# Fitting a minibinder to a DUF779 domain-containing protein

The surface covered by this binder consisted of a few strands and the loops around them, on a DUF779 domain-containing protein from Actinomycetes. It offered a glycine-rich loop bearing a tyrosine and a leucine, a hydrophobic patch on the strands, and a group of acidic side chains.

Target sequence: MDPRPLTPRERAVLDALLDSTDGTLRSQAAGVRVVGTCGCGCPSIDFEPGYGLGMTVRADAVVRGTPAGLFLYSVKDQRRGEVLGGIEWDSVEDTDPPEFPSPDLLDIPPRR

Starting minibinder, 70 residues: NAAEVLERLLLEMGGKENMIILDAEDLRKVMKEFRKLGYTIDEFVDALDELEDKYEQIQEGDTAIFILKN

Folding the sequences together gives this model.
Amino acid sequence: MDPRPLTPRERAVLDALLDSTDGTLRSQAAGVRVVGTCGCGCPSIDFEPGYGLGMTVRADAVVRGTPAGLFLYSVKDQRRGEVLGGIEWDSVEDTDPPEFPSPDLLDIPPRR
Amino acid sequence: NAAEVLERLLLEMGGKENMIILDAEDLRKVMKEFRKLGYTIDEFVDALDELEDKYEQIQEGDTAIFILKN
Repeated sequence: MDPRPLTPRERAVLDALLDSTDGTLRSQAAGVRVVGTCGCGCPSIDFEPGYGLGMTVRADAVVRGTPAGLFLYSVKDQRRGEVLGGIEWDSVEDTDPPEFPSPDLLDIPPRR
Repeated sequence: NAAEVLERLLLEMGGKENMIILDAEDLRKVMKEFRKLGYTIDEFVDALDELEDKYEQIQEGDTAIFILKN
């Protein structure tokens, strides 16, 4: 897949998720590009270096009034250390939306 | 036990003799199946940590490798 910029919705969701973190990964936000997506039709996005072992959940959100959610994760990069890994759509429902919901619809509890 | 469930999913997806070999897409599929069984993403991460008692875990590019310890 060719890298692409985040859509405005994807950017808004990333920013909202990062607001709930301690901010250590915030400086990376401007430089990330989407390098992978879920082949299943869900709106999940991966950044470089991509999905893998060593992932850490940095923010976890619930779509208000639904059982659906999403989370921001980081991964370890050998050269760069901890880097933003992606945003994963996390729902057990039968259907997936074509894009992330507006950040206004997300409940994002602070992580410990 | 969540780690035992995760181990079974990993073995089913990419088990080979004394190793488990999964690319990033396969590992994502395992995570999604684990979540569908009712476990949280935090439990996924914790179960992977618990499995380090039994498997050495190595990331080579986009490939996750689990090697059974002796």

Nothing here was measured: the structures were predicted, and each effect reflects a computed assessment of the modelled interface.

At the start, the binder's helix 2 lay against the target's Tyr51 and its acidic residues Asp46, Glu88 and Asp90. Helix 3 met the hydrophobic patch at target Val57 and Phe71, while strands 2 and 3 met the glycine-rich loop around target Leu53. Each mutant was made from the best design so far, called the baseline, and compared with it. All mutations were in the binder.

## The hydrophobic patch and the nearby tyrosine

I41F placed an aromatic ring in helix 3, where the binder's Ile41 had rested on target Val57 and Phe71. The mutation was predicted to be tolerated but brought no gain, so it was not kept. Phenylalanine retained both contacts and reached target Met55, while binder Asp42 came near the like charge of target Asp60. The extra packing may have been worth little, or been offset by repulsion.

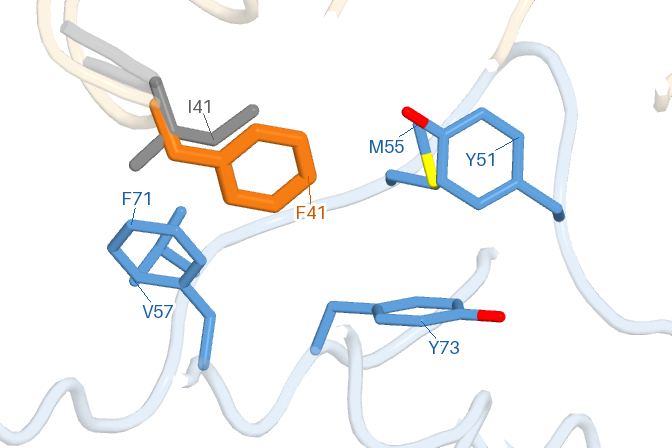
I41F is shown with the old side chain in gray, the new one in orange, and target Tyr51, Met55, Val57, Phe71 and Tyr73 in blue. In every panel, a dashed line is a polar contact in that particular model; the description keeps to bonds found in a majority of the models.

I41Q put a polar amide in place of the same isoleucine on target Val57 and Phe71. Predicted binding was essentially unchanged, and isoleucine stayed. Glutamine lay against the same two residues, suggesting that its methylene groups supplied enough nonpolar surface.

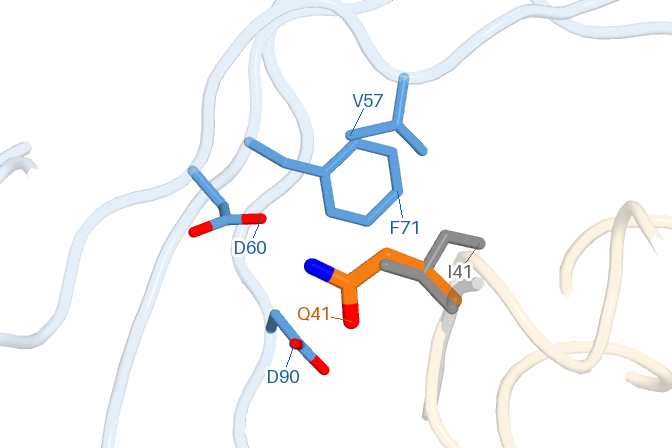
I41Q is shown beside target Val57, Asp60, Phe71 and Asp90.

In helix 2, L27I moved the branch point of a leucine that touched target Tyr51 and Gly52. This mutant was neither a better nor a poorer predicted binder and was set aside. Isoleucine held only Tyr51. Elsewhere, binder Lys32 and Asp62 gained hydrogen bonds to the target backbone at Glu93 and Gly50, respectively, perhaps compensating for the lost contact.

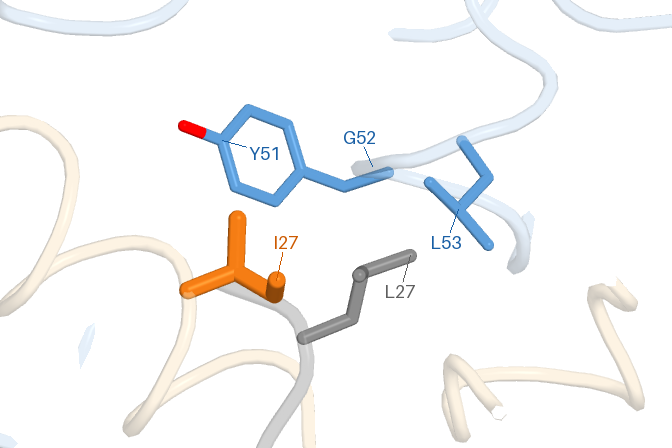
L27I appears with target Tyr51, Gly52 and Leu53.

## Around the glycine-rich loop and the rim

I58A shortened a strand 2 residue that only grazed target Leu53. It was predicted to be tolerated, without displacing the baseline. Alanine was just as peripheral, although other contacts appeared, including binder Phe44 against target Met55. The isoleucine had probably contributed little to the interface.

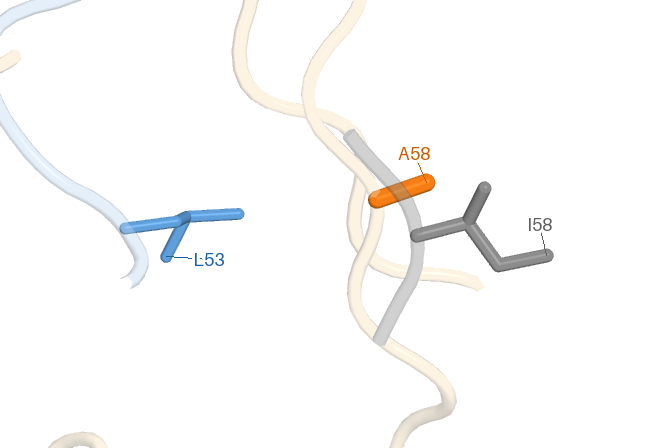
I58A is drawn next to target Leu53.

Its neighbour in the binder, Gln59, lay against target Gly52 and hydrogen-bonded to the backbone of Leu53. Q59M removed its amide. Predicted binding stayed level, and glutamine was retained. Methionine made nonpolar contact with target Leu53, as did binder Gln57, and binder Val45 met target Met55. Added packing plausibly made up for the missing hydrogen bond.

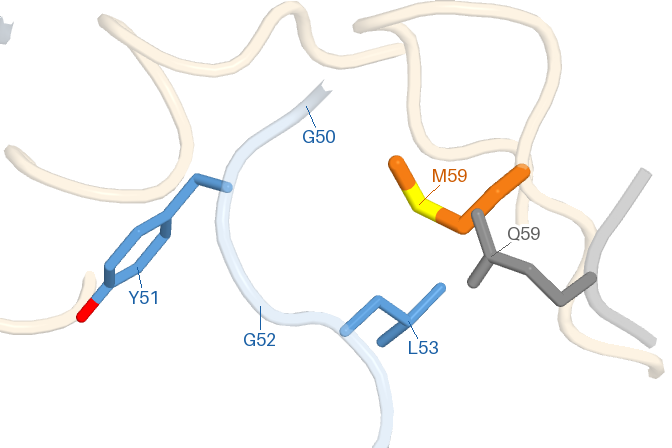
Q59M is shown along target Gly50, Tyr51, Gly52 and Leu53.

L27F enlarged the helix 2 leucine that sat on target Tyr51 and Gly52. The ring was predicted to be tolerated, with no advantage to carry forward. It touched the same residues, but the binder shifted, and its Gln57 took over from Gln59 in bonding to the backbone of target Leu53. The interface seemed to absorb the bulk by trading contacts.

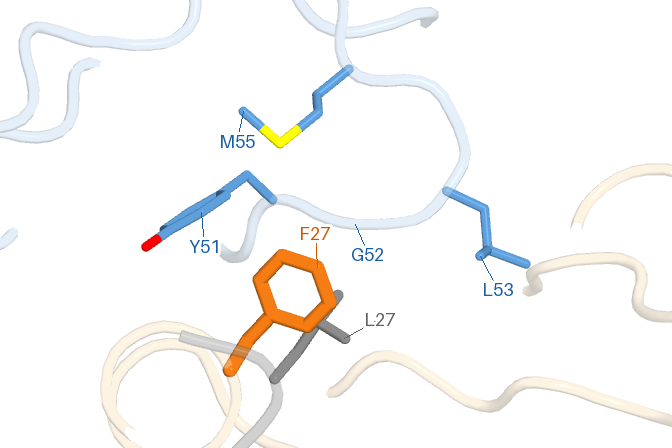
L27F appears among target Tyr51, Gly52, Leu53 and Met55.

Q57M made a strand 2 side chain hydrophobic where glutamine had only brushed target Leu53. The mutant was a comparable predicted binder, so the baseline stood. Methionine settled against Leu53 while binder Leu48 lost its contact there, which suggests that one hydrophobic partner had simply replaced another.

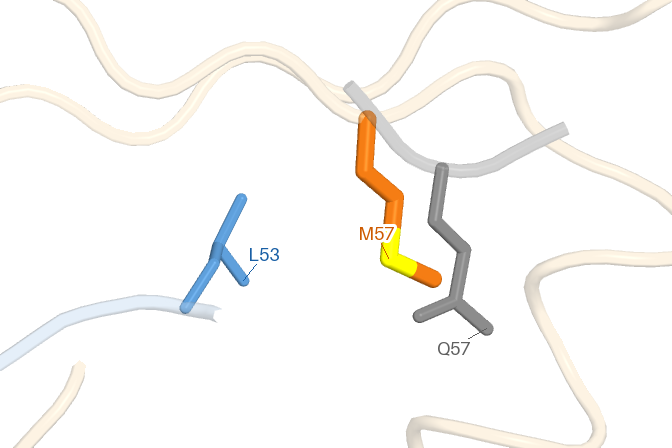
Q57M is shown with target Leu53.

On helix 3, D42E lengthened an acidic side chain that formed a salt bridge with target Arg111. The mutation was predicted to be neutral and was not adopted. Glutamate paired with target Arg112 instead, apparently an even exchange between neighbouring positive charges.

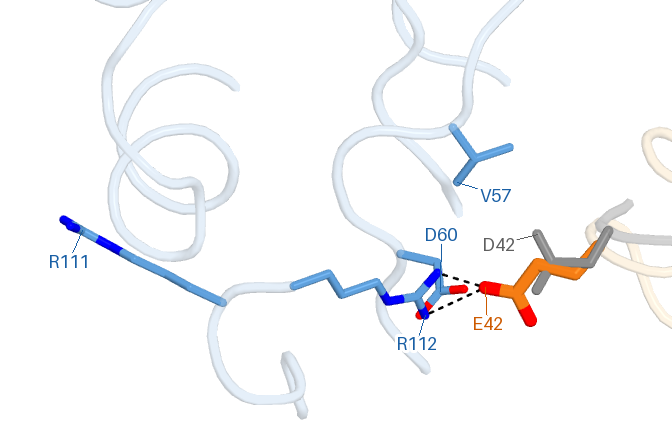
D42E is drawn with target Val57, Asp60, Arg111 and Arg112.

A24G removed a helix 2 methyl group that made glancing contact with target Tyr51. It was predicted neither to improve nor to impair binding, and alanine remained. Glycine also hardly reached the tyrosine, and binder Leu48 lost contact with target Leu53. The methyl group seemed to matter little in this setting.

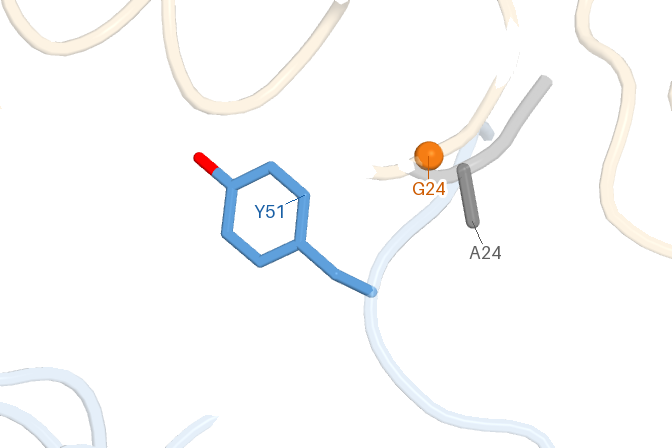
A24G appears beside target Tyr51.

A64N introduced an amide in strand 3, where alanine had rested against target Leu53. This mutation was predicted to be advantageous, and the mutant became the baseline. Asparagine preserved the packing and added a hydrogen bond to the backbone of Leu53. Binder Gln59 also gained hydrogen bonds to the target backbone at Gly50, Tyr51 and Gly54. Glycine-rich loops leave their backbone unusually accessible, so the likely benefit was a pair of amides holding this loop together.

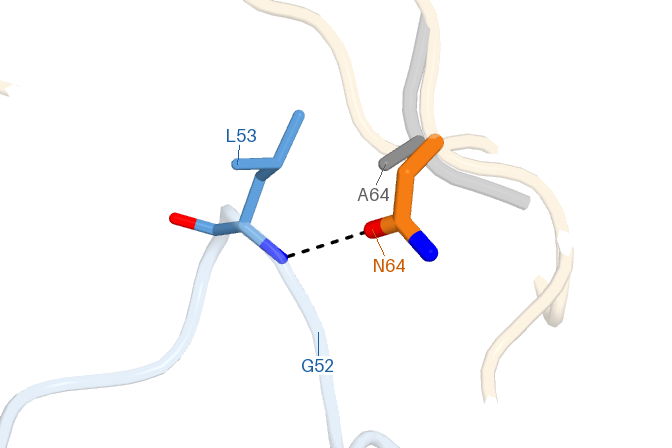
A64N is shown at target Gly52 and Leu53, with the old binder laid onto the new pose.

With Asn64 in place, D62N removed the charge from a binder loop residue that had no consistent contact with the target. The result was a poorer predicted binder, and it was discarded. Asparagine formed a hydrogen bond to the backbone of target Gly50, so the contacts did not explain the decline.

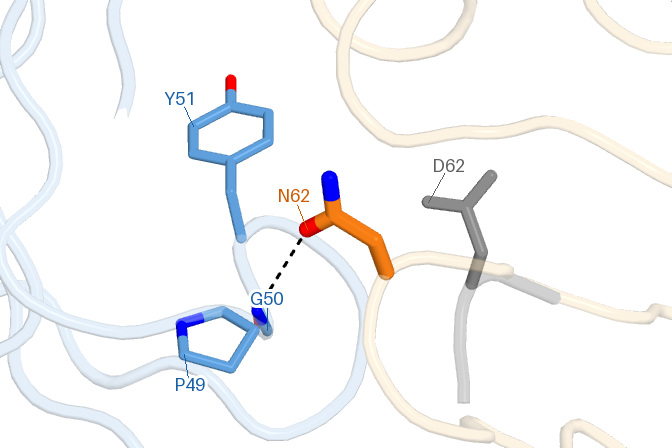
D62N is drawn near target Pro49, Gly50 and Tyr51.

Q57M was then made on the baseline carrying A64N, in which binder Gln57 still only skimmed target Leu53. This time it was predicted to impair binding and was dropped. Methionine again took up contact with Leu53 as binder Leu48 lost it, but now the whole binder shifted. Despite some new contacts, its Gln59 lost the hydrogen bond to target Tyr51 and its Arg35 lost packing against target Asp90. The arrangement established by Asn64 may have been less able to accommodate methionine than the starting one.

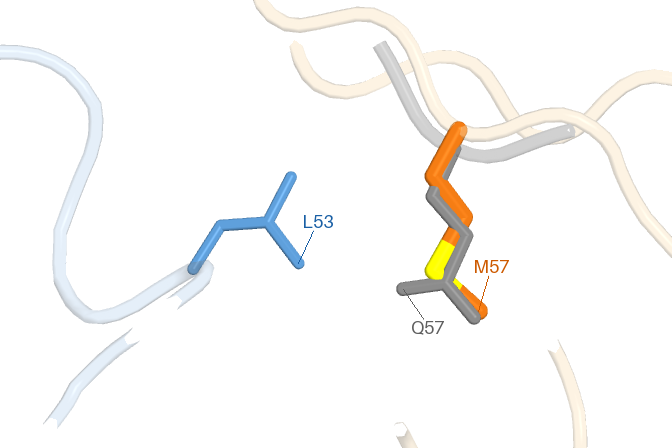
Q57M is shown by target Leu53, with the old binder superimposed on the new pose.

## The acidic group and its neighbours

M31R put a positive charge in helix 2, where the baseline's methionine leaned on target Phe71. It was predicted to improve binding greatly and was carried forward with A64N. Arginine kept the Phe71 contact, hydrogen-bonded to target Tyr51 and formed salt bridges with target Glu88 and Asp90. Along the same helix, binder Ala24, Leu27 and Arg35 gained packing. Arginine probably suited this mixed site because its long stem could cover an aromatic ring while its charged tip engaged acids that methionine could not pair with.

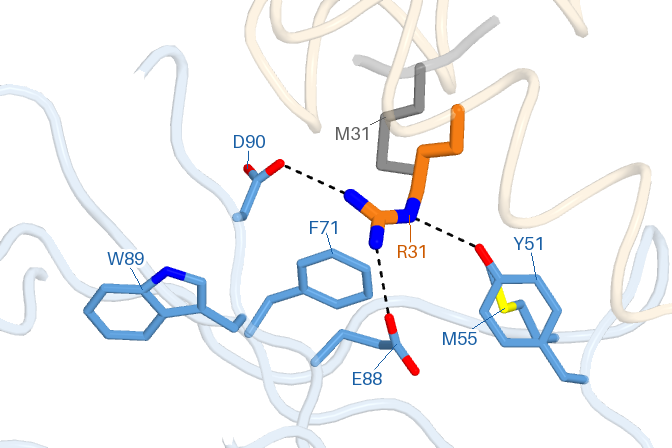
M31R appears among target Tyr51, Met55, Phe71, Glu88, Trp89 and Asp90.

One helical turn away, R28F replaced an arginine that formed salt bridges with target Asp46 and Glu88 and lay against Tyr51. The mutant was a far poorer predicted binder and was rejected. Phenylalanine touched only Glu88, and binder Ala24 and Leu27 also lost their packing on target Tyr51. The likely cost came from exchanging charge pairs for a nonpolar ring beside an acid, along with a looser hold on the tyrosine.

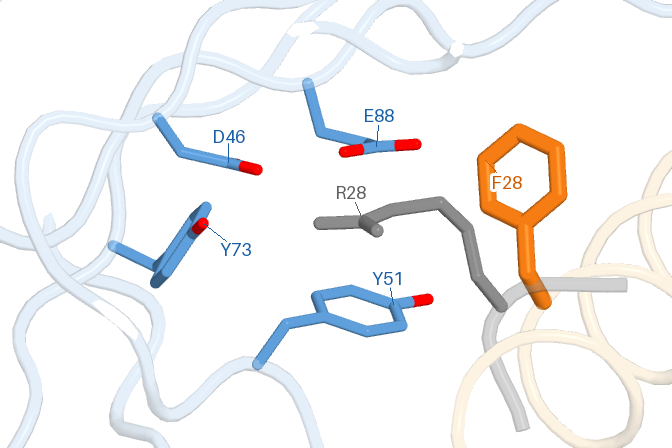
R28F is shown with target Asp46, Tyr51, Tyr73 and Glu88.

I41F was repeated on the baseline carrying A64N/M31R, where binder Ile41 touched target Val57, Asp60 and Phe71. Here it was predicted to be severely damaging, and isoleucine stayed. The ring contacted target Tyr51, Met55, Val57, Phe71, Tyr73 and Glu88, while binder Ala24, Leu27 and Arg28 each lost some of their earlier packing. Several of the ring's partners were also partners of binder Arg31, so it may have crowded the site that arginine now occupied. That would fit its earlier tolerance, although the two backgrounds differed at position 64 as well.

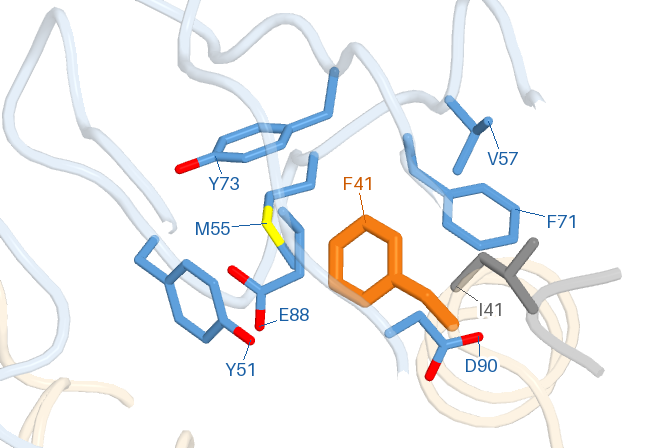
I41F is drawn amid target Tyr51, Met55, Val57, Phe71, Tyr73, Glu88 and Asp90.

R35H altered another helix 2 arginine, which formed a salt bridge with target Asp90, hydrogen-bonded to the backbone of Pro67 and lay along Asp90, Ser91 and Val92. The mutation was predicted to impair binding sharply and was not kept. Histidine preserved that packing and hydrogen-bonded to Asp90, but the salt bridge and the Pro67 bond were gone. Being shorter and mostly uncharged at neutral pH, it probably lacked both the reach and the charge for this site.

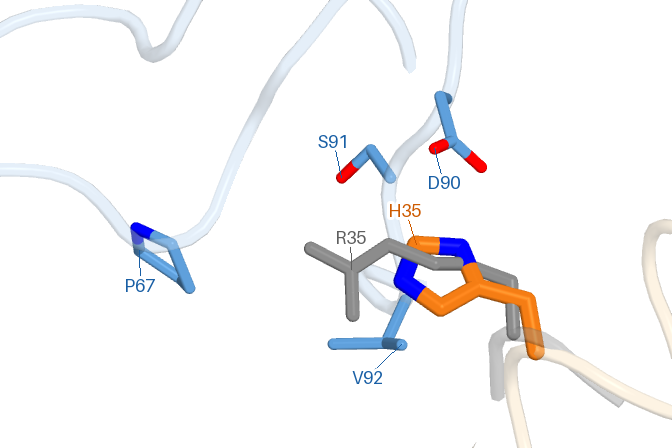
R35H appears beside target Pro67, Asp90, Ser91 and Val92.

## Polar contacts across the interface

Q59A cut back the strand 2 glutamine, which now touched target Gly52 and hydrogen-bonded to the backbone at Gly50, Leu53 and Gly54. It was predicted to be damaging, leaving the baseline unchanged. Alanine scarcely reached the loop, and binder Leu27 lost contact with target Tyr51 and Leu53. Methionine had been tolerated here earlier, but it offered packing in return, and the glutamine had then been less extensively bonded. Alanine presumably gave up more and supplied less.

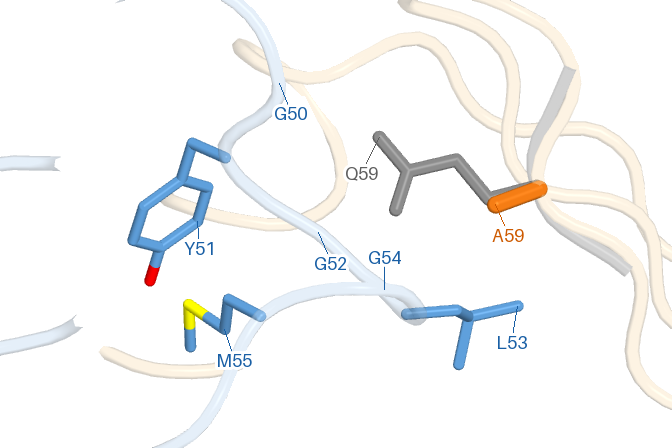
Q59A is shown along the target loop from Gly50 to Met55.

D42E was revisited with binder Asp42 now paired with both target Arg111 and Arg112, and close to the like charge of target Asp60. The mutation was again predicted to be tolerated, and aspartate was retained. Glutamate lost both salt bridges and remained near Asp60. These pairings probably contributed little, perhaps because arginines at the very end of a chain tend to be mobile and exposed to water.

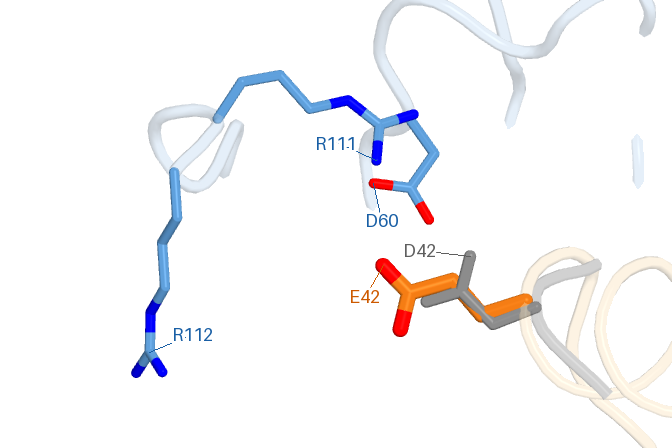
D42E is drawn beside target Asp60, Arg111 and Arg112.

R31W substituted a large aromatic side chain for the binder arginine that engaged target Tyr51, Phe71, Glu88 and Asp90. A much poorer predicted binder resulted, and arginine was kept. Tryptophan lay against Phe71 and Asp90 but made neither the salt bridges nor the hydrogen bond to Tyr51. Binder Lys32 gained a salt bridge with target Glu88, while binder Lys36 lost one with target Asp94. Taken with the original methionine, this suggested that position 31 depended on charge and hydrogen bonding, which bulk alone could not replace.

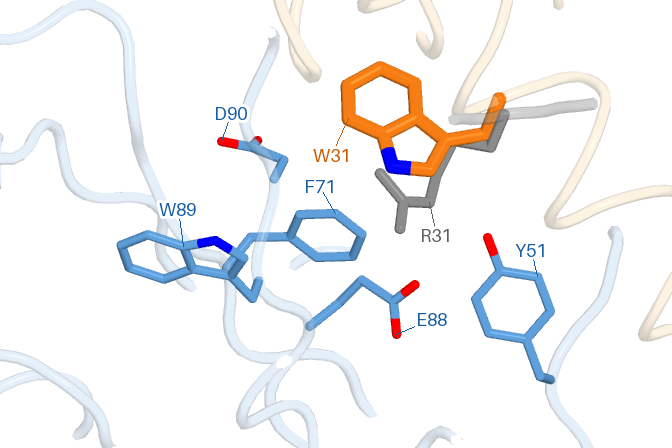
R31W appears with target Tyr51, Phe71, Glu88, Trp89 and Asp90.

## The interface as a whole

The best design was A64N/M31R, a far better predicted binder than the starting sequence, with a confidently modelled interface.

Final sequence: NAAEVLERLLLEMGGKENMIILDAEDLRKVRKEFRKLGYTIDEFVDALDELEDKYEQIQEGDTNIFILKN

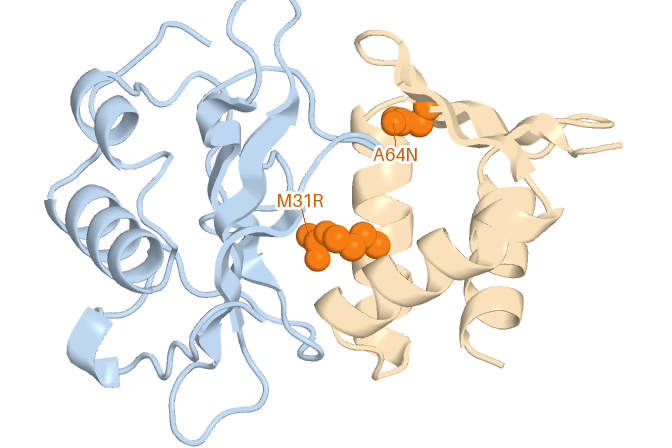
The whole final complex is shown with the target in pale blue, the binder in pale orange, and the side chains changed by A64N/M31R as orange spheres.

Above all, the predictions favored a row of arginines at binder positions 28, 31 and 35, facing the target's Asp46, Glu88 and Asp90. Long, positively charged side chains there combined salt bridges with packing, and each ring-bearing replacement tried carried a large predicted cost. At the target's glycine-rich loop, the predictions favored amides able to bond to the backbone, namely binder Asn64 and Gln59, with binder Leu27, Leu48 and Phe66 providing nonpolar contact around target Leu53.

Once those polar contacts were present, the predictions favored keeping a moderately sized side chain such as isoleucine at binder position 41. They argued against phenylalanine there, methionine at 57, alanine at 59 and asparagine at 62, whereas position 42 accepted either acid. Additional contacts alone were a poor guide: what the predictions favored was positive charge against the target's acidic group, amides against its exposed loop backbone, and no extra bulk that might disturb either.